User: The target is a PAS domain-containing protein from Aquabacterium: MTPPASLLPAAREIERGTILVLTLDLRQRIRYCSPAMAQATGFAPHELVREPLQRLRHPDMPMRVMRELWEALEAGVAWVAPFKLACKDGGHCWARASFAPVVDRHGGLSIVVVLTRPGAIHVRGAEALYAAMRNRTTAWLETLAAHRRELPDVLRW

The starting binder is an antibody Fv: VH: EVQLVESGGGLIQPGGSLRLSCSASEFFLLEDRLTWVRQAPGKGLEWVSIIILKAFKLYADSVKGRFSISRDDSRNTLYLQMNSLRAEDTAVYYCARYTDPDEDDPDDEVKEIWGQGTMVTVSS VL: QSALTQPPSASGSPGQSVTISCTGTRSDGVDLDYLSWYQQHPGKAPKLIISEVNKRPSGVPARFSGSKSGNRASLTVSGLQTEDEADYYCSSFAGNKKMHVFGTGTKVTVL

The two are predicted to dock like this:
Amino acid sequence: MTPPASLLPAAREIERGTILVLTLDLRQRIRYCSPAMAQATGFAPHELVREPLQRLRHPDMPMRVMRELWEALEAGVAWVAPFKLACKDGGHCWARASFAPVVDRHGGLSIVVVLTRPGAIHVRGAEALYAAMRNRTTAWLETLAAHRRELPDVLRW
Amino acid sequence: EVQLVESGGGLIQPGGSLRLSCSASEFFLLEDRLTWVRQAPGKGLEWVSIIILKAFKLYADSVKGRFSISRDDSRNTLYLQMNSLRAEDTAVYYCARYTDPDEDDPDDEVKEIWGQGTMVTVSS
Amino acid sequence: QSALTQPPSASGSPGQSVTISCTGTRSDGVDLDYLSWYQQHPGKAPKLIISEVNKRPSGVPARFSGSKSGNRASLTVSGLQTEDEADYYCSSFAGNKKMHVFGTGTKVTVL
Repeated sequence: MTPPASLLPAAREIERGTILVLTLDLRQRIRYCSPAMAQATGFAPHELVREPLQRLRHPDMPMRVMRELWEALEAGVAWVAPFKLACKDGGHCWARASFAPVVDRHGGLSIVVVLTRPGAIHVRGAEALYAAMRNRTTAWLETLAAHRRELPDVLRW
Repeated sequence: EVQLVESGGGLIQPGGSLRLSCSASEFFLLEDRLTWVRQAPGKGLEWVSIIILKAFKLYADSVKGRFSISRDDSRNTLYLQMNSLRAEDTAVYYCARYTDPDEDDPDDEVKEIWGQGTMVTVSS
Repeated sequence: QSALTQPPSASGSPGQSVTISCTGTRSDGVDLDYLSWYQQHPGKAPKLIISEVNKRPSGVPARFSGSKSGNRASLTVSGLQTEDEADYYCSSFAGNKKMHVFGTGTKVTVL
């Protein structure tokens, strides 16, 4: 069931200067997706609209990070961090993701997601931190403490 | 049947504070729009504040900086903290719960429930 | 001053039609495509009777209908009945002010 490590070459990158946009309802379903998402992820917009955000979450994204995302949104606060997108071909695409609650035209609330190309150093920092979060051992705690001062900027931008 | 009951109204002098409560008979959903609306005696309706999710909040200009909306889902209660009260704040205060329809269900519709109101009188 | 203006009163005899207008201003960012109508009897809380211009919730009589043209929304009560005597308010979101707004209100009298 799990793909072998030979799938690693399927990394995609967001093109420089490209801004990707999607919107979510408060039940985390995608309601709009800009056409440029197809280049970044391989999904056409019609394949993503009405689907849950989880369709785009790469399994390497820790559940703790996803929980922190939703806690921030529930508090009405924007959340910005490196986000590993799942691609249609089984690969991945890293983004600098900004999630923010926004008042829509009829006074309700939507979540606007802006995805841009991340810097390579931010990706490498995120890979290390997210791997440590997935590990629930003492090594995870020591890794987090050692990186706290150097890695918080990776999650905040 | 879902019910909302406001409480905490009363007579207060200008400059005073009151906290209104709105208790619900069923749990609030995070996506519900929970609102306070007021009506001065003999006057029309005036929107006061809304909270969506745990803490996304908007206020009418007339109450910004003086009123604070909050919710406590463990108590199934919506609150309005009113500070620096003025005579013009005299009104019946209603709470309301608005639930958006599911966009993927064409038979779903808006659900909106109001309480019966609590009177706040600000007078010397 | 309210971004949604209504006539202060309207009247009709039983069986007649009454139409109430609600006029918005674009400077406040009011989007009439998402306008609601409320009915309020004396001493009672308001009740939603029309949402999104012309959608009638379950339990609201079919004699209530809504429409929109330009910067004006309208509520029509056809076949007026004595129980329709009430205050009526339109409501929408004023995007430029990030505020929900009620119209000035219309008292409907059944003669």

What does the site look like?

Reply: It has a hydrophobic patch (Leu26, Pro101, Val103, Leu109) beside the helical Glu74, an arginine cluster (Arg27, Arg29, Arg31, Arg50), and a loop carrying His106. CDR-H2 covers the patch and Glu74, the acidic CDR-H3 faces the arginines, and the light chain meets the loop.

H: and L: mark the binder's heavy and light chains, each numbered sequentially; unprefixed residues are the target's. All structures and binding outcomes here are computed, not measured. The baseline is the best design so far.

User: What does H:Asp104Ser do in CDR-H3?

Reply: Predicted binding is essentially unchanged, so the baseline stays. Aspartate forms salt bridges with Arg29, Arg31 and Arg50, whereas serine only grazes Arg29 and Arg50. Other contacts shift, including new ones from H:Arg33 and H:Ile52 to Gly108, which may offset the loss.

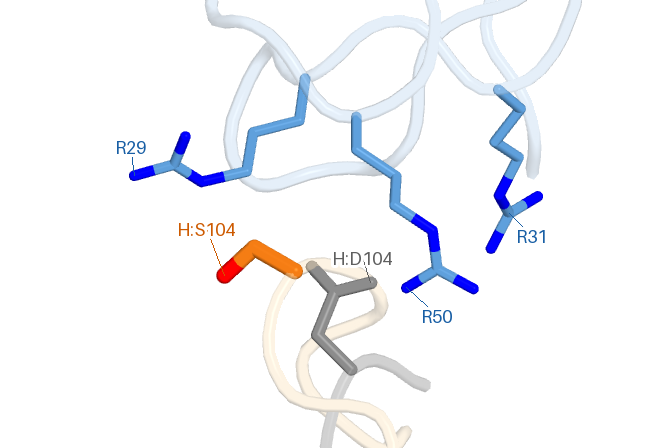
H:Asp104Ser near Arg29, Arg31 and Arg50, with the old side chain gray, the new one orange and target residues blue. Each close-up shows one of several predicted models, with close polar atoms joined by dashes; the text goes by what most predictions agree on, which may be fewer bonds.

User: And H:Glu31Arg, in CDR-H1?

Reply: This mutant scores above the baseline and replaces it. Glutamate rests on Leu26 and pairs with Arg27. Arginine lies against both, putting two positive charges close together. H:Asp102 also trades its Arg27 salt bridge for packing, while H:Asp100 gains a hydrogen bond to Arg27 involving the backbone. Perhaps the long side chain's packing outweighs the repulsion; charge alone would suggest the opposite result.

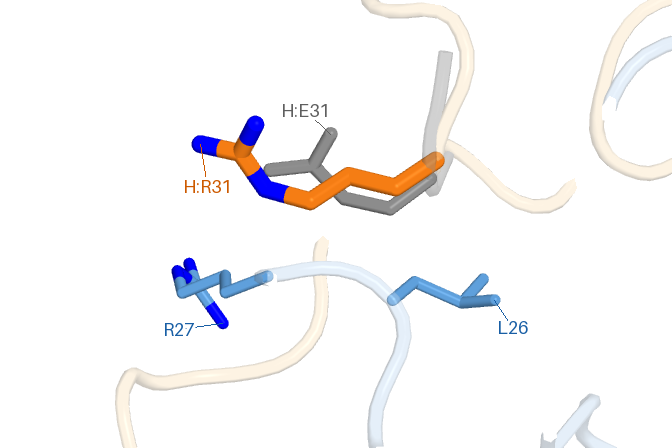
H:Glu31Arg beside Leu26 and Arg27.

User: What about L:Val53Ala in CDR-L2 with L:Gly95Tyr in CDR-L3?

Reply: Predicted binding is stronger, and both replacements carry forward. Position L:53 has no consistent target contact with either residue. At L:95, glycine has none either, but tyrosine lays its ring against Val103 and Asp104. L:Lys98 also reaches Val103, although H:Leu58 loses its packing there and H:Asp100 loses its hydrogen bond. The added aromatic surface is a plausible cause, but neither replacement is tested alone.

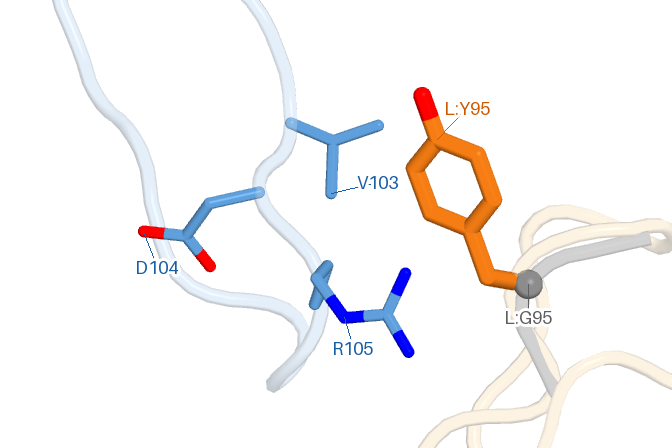
L:Gly95Tyr with Val103, Asp104 and Arg105.

User: How does H:Asp104Ala fare?

Reply: It scores below the baseline and is dropped. Aspartate here bridges to Arg29 and Arg31, while alanine makes no lasting contact. H:Asp102 loses its salt bridge with Arg29, and light-chain contacts with Val103 and Gly107 go too. Since serine is tolerated in the starting design, polarity may matter here as well as charge, though the backgrounds differ.

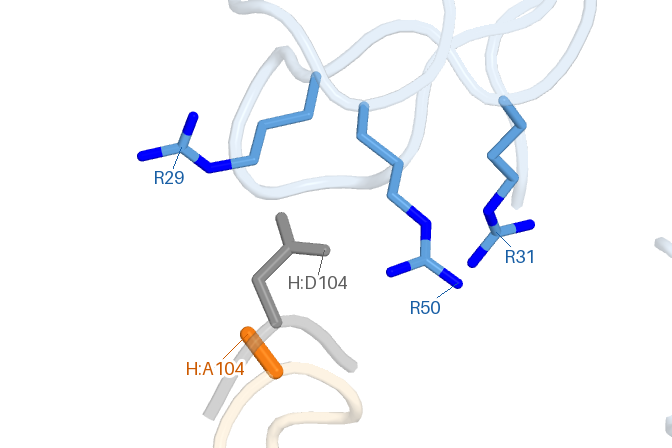
H:Asp104Ala near Arg29, Arg31 and Arg50.

User: Suppose H:Glu103Asp is combined with L:Tyr34Asp in CDR-L1.

Reply: The pair gives weaker predicted binding and is not kept. H:Glu103 forms a salt bridge with Arg31, but aspartate, one carbon shorter, only brushes Arg31 and Arg50. At L:34, aspartate still touches His106 and adds a hydrogen bond, but gives up tyrosine's broad ring. Lost reach, lost aromatic surface or both could be responsible.

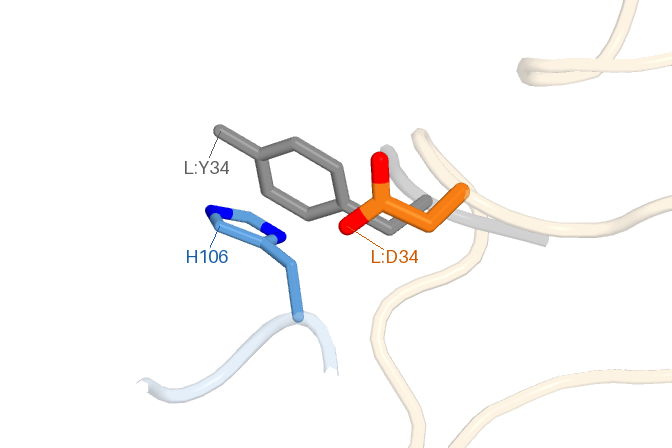
L:Tyr34Asp beside His106.

User: Does H:Asp100Glu change anything?

Reply: The mutant scores level with the baseline, which stays. Either acid makes only glancing contact with Arg27, so the extra length seems to find no use.

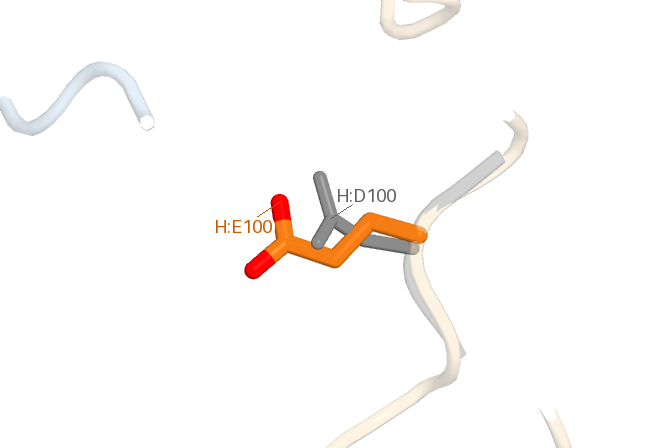
H:Asp100Glu, with no target residue close enough to be drawn.

User: What happens with H:Arg31Asp plus L:His100Phe?

Reply: Predicted binding weakens, so neither is adopted. Aspartate keeps the Leu26 contact and forms a salt bridge with Arg27, but no longer packs against it as arginine does. H:Asp102 also stops packing on Arg27. In CDR-L3, phenylalanine sits on Gly107 just as histidine does. The result fits the idea that packing matters more than charge pairing at H:31, though the phenylalanine could contribute.

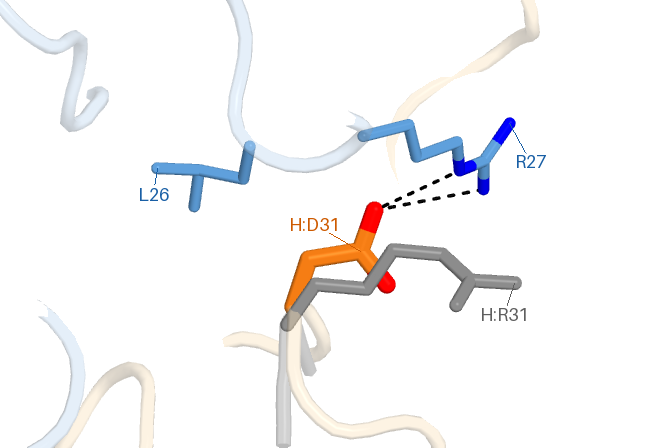
H:Arg31Asp beside Leu26 and Arg27.

User: And H:Lys54Arg, in CDR-H2?

Reply: There is no appreciable change in predicted binding, and lysine stays. Both residues engage Glu74 through a salt bridge, packing and a backbone-to-backbone hydrogen bond. Either long, positive side chain appears to suit this acid.

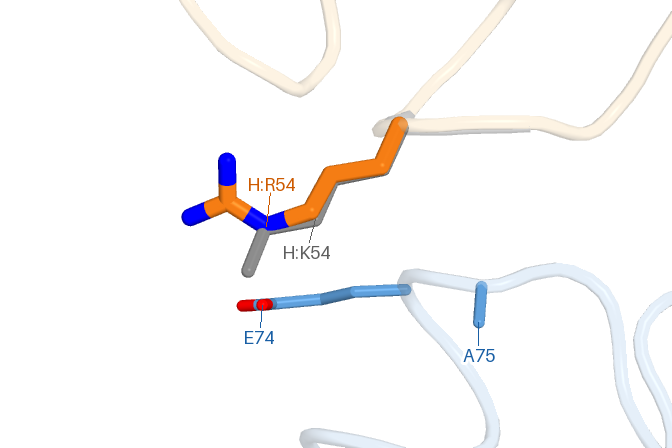
H:Lys54Arg with Glu74 and Ala75.

User: How about H:Leu29Ser in CDR-H1 together with H:Ala55Gly?

Reply: This mutant scores above the baseline and takes its place. Neither leucine nor serine at H:29 holds a contact with the target. At H:55, glycine gives up alanine's contact with Ala75 and restores a backbone hydrogen bond to Glu74, present at the start but missing from the outgoing baseline. Glycine's flexibility may help the loop settle against the helix, although an indirect effect of the serine is also possible.

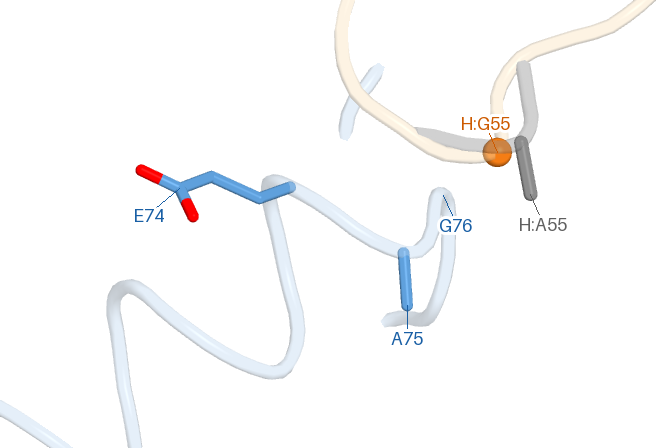
H:Ala55Gly near Glu74, Ala75 and Gly76.

User: What does H:Leu58Met do?

Reply: It scores about the same as the baseline, so leucine remains. Leucine only skims Val103, while the flexible methionine settles against it. That added contact brings no evident predicted benefit.

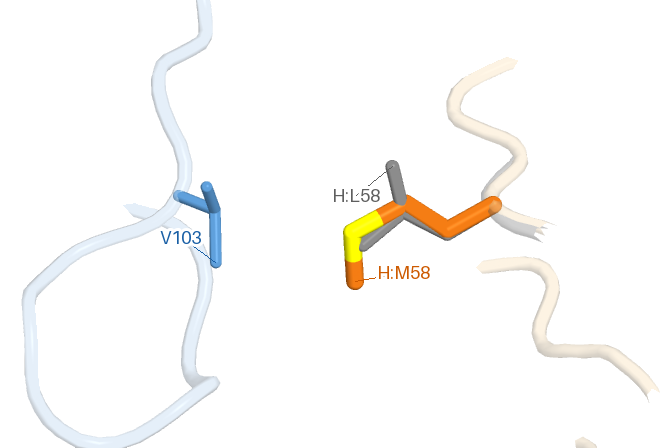
H:Leu58Met beside Val103.

User: What about L:Tyr34Arg?

Reply: Predicted binding is weaker, and the baseline holds. Arginine touches His106, as tyrosine does, but salt bridges rearrange elsewhere. H:Asp102 switches from Arg29 to Arg27, H:Asp104 loses Arg31, and L:Asp33 gains Arg105. H:Arg31 also leaves Leu26. Together with the earlier aspartate mutant, this suggests that a neutral ring suits His106 better than a charged side chain.

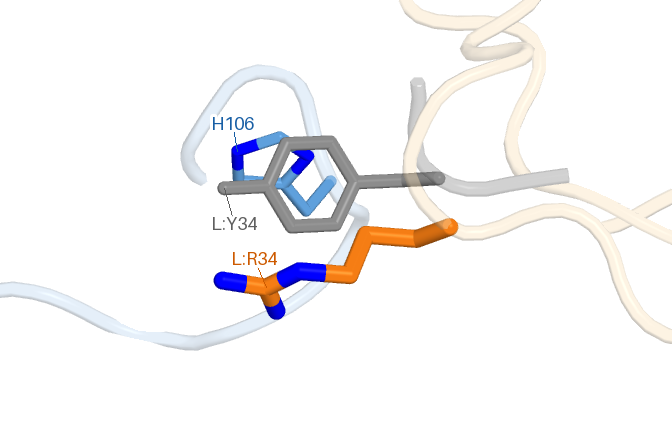
L:Tyr34Arg beside His106.

User: And H:Leu30Tyr with H:Leu53Asp?

Reply: The mutant scores far below the baseline and is discarded. No reliable binding arrangement is predicted, so its contacts cannot be described. In the baseline, H:Leu30 just grazes Glu74, while H:Leu53 nestles among Leu26, Glu74 and Leu109. Aspartate there would put a negative charge between two leucines and next to another acid. That is a likely cause, but the bulkier tyrosine may share the blame.

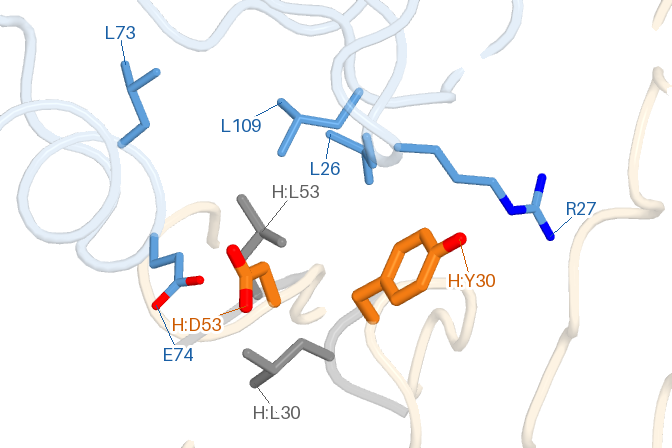
H:Leu53Asp and H:Leu30Tyr laid onto the earlier design's pose, with Leu26, Arg27, Leu73, Glu74 and Leu109.

User: How does H:Gly55Asp compare?

Reply: Its predicted binding is weaker, so glycine stays. Aspartate keeps the backbone hydrogen bond to Glu74 and adds contact with Ala75, so lost contacts do not explain the result. A negative charge near Glu74, or reduced backbone freedom, might.

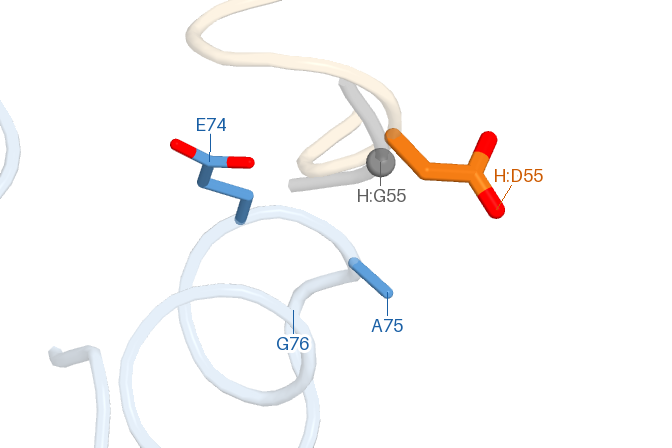
H:Gly55Asp near Glu74, Ala75 and Gly76.

User: What comes of H:Phe56Tyr?

Reply: The score is comparable to the baseline's, and phenylalanine is retained. Both rings cover Pro101, Val103 and Leu109, and tyrosine also touches Gly76. The shared ring seems to do the work, with the hydroxyl simply tolerated.

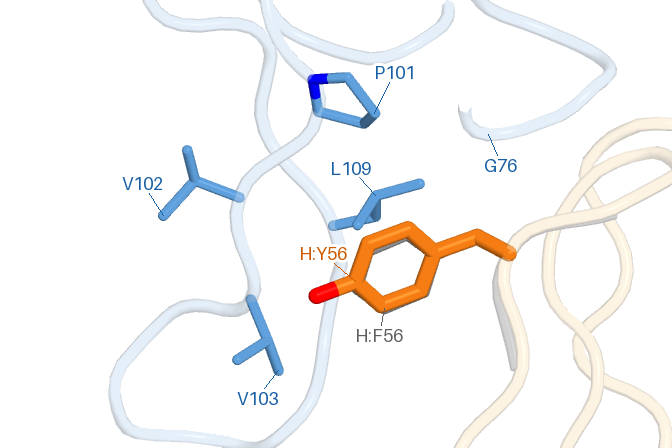
H:Phe56Tyr with Gly76, Pro101, Val103 and Leu109.

User: And H:Leu53Ile combined with H:Asp104Leu?

Reply: They score below the baseline and are left out. Isoleucine keeps leucine's contacts with Leu26, Glu74 and Leu109. Leucine at H:104 forfeits the salt bridges to Arg29, Arg31 and Arg50, and only brushes Arg27. H:Asp100 and H:Asp102 gain hydrogen bonds to His106, but H:Asp102 comes near the target's like-charged Asp104. H:Lys54 loses its packing and backbone bond with Glu74, and H:Arg31 loses Leu26. A nonpolar residue facing the arginines is a plausible problem, as with alanine, though isoleucine's different branching could also disturb CDR-H2.

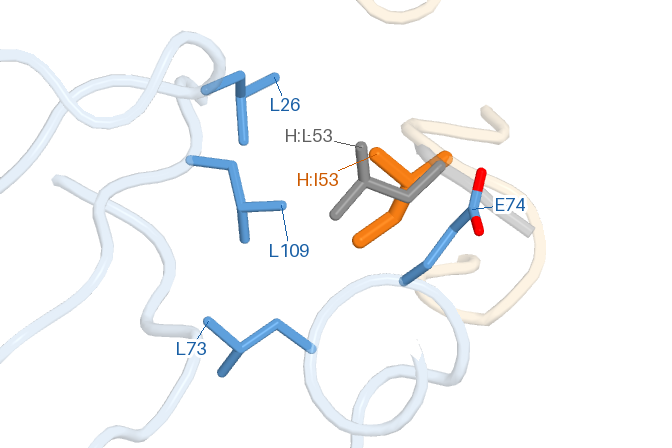
H:Leu53Ile among Leu26, Leu73, Glu74 and Leu109.

User: Which design is best overall?

Reply: The one carrying H:Leu29Ser, H:Glu31Arg, H:Ala55Gly, L:Val53Ala and L:Gly95Tyr. Its predicted binding is far stronger than the starting design's, and its interface is modelled with confidence.

Its sequence is: VH: EVQLVESGGGLIQPGGSLRLSCSASEFFSLRDRLTWVRQAPGKGLEWVSIIILKGFKLYADSVKGRFSISRDDSRNTLYLQMNSLRAEDTAVYYCARYTDPDEDDPDDEVKEIWGQGTMVTVSS VL: QSALTQPPSASGSPGQSVTISCTGTRSDGVDLDYLSWYQQHPGKAPKLIISEANKRPSGVPARFSGSKSGNRASLTVSGLQTEDEADYYCSSFAYNKKMHVFGTGTKVTVL

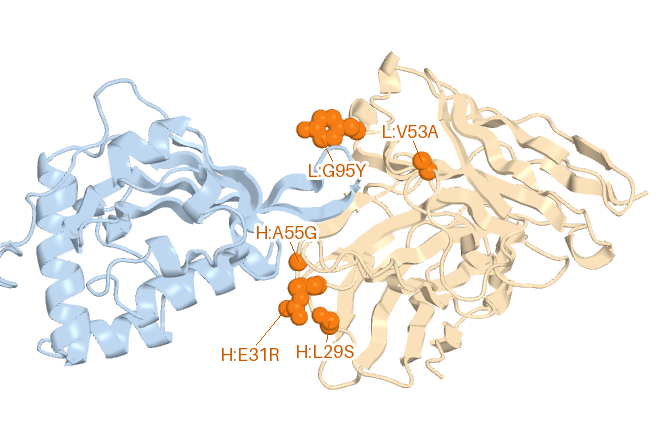
The whole final complex, with the target pale blue, the binder pale orange and side chains that differ from the start as orange spheres.

User: So what does this target want from a binder?

Reply: The predictions favor a hydrophobic CDR-H2 on the nonpolar patch, with H:Ile52, H:Leu53 and either phenylalanine or tyrosine at H:56. Beside these, they favor lysine or arginine at H:54 for Glu74, and glycine at H:55.

Facing Arg29, Arg31 and Arg50, they favor the acidic run H:Asp102, H:Glu103 and H:Asp104, although serine is tolerated at H:104 in the starting design. Charge matching is not a universal guide, since arginine outscores glutamate at H:31, next to Leu26 and Arg27. Along the stretch from Val103 to Gly107, the best design places rings at L:Tyr34, L:Phe93, L:Tyr95 and L:His100.

The predictions argue against nonpolar residues at H:104, aspartate at H:55 and charged residues at L:34. Aspartate at H:53, tyrosine at H:30 and a shorter acid at H:103 also look best avoided, though each is seen only alongside another replacement.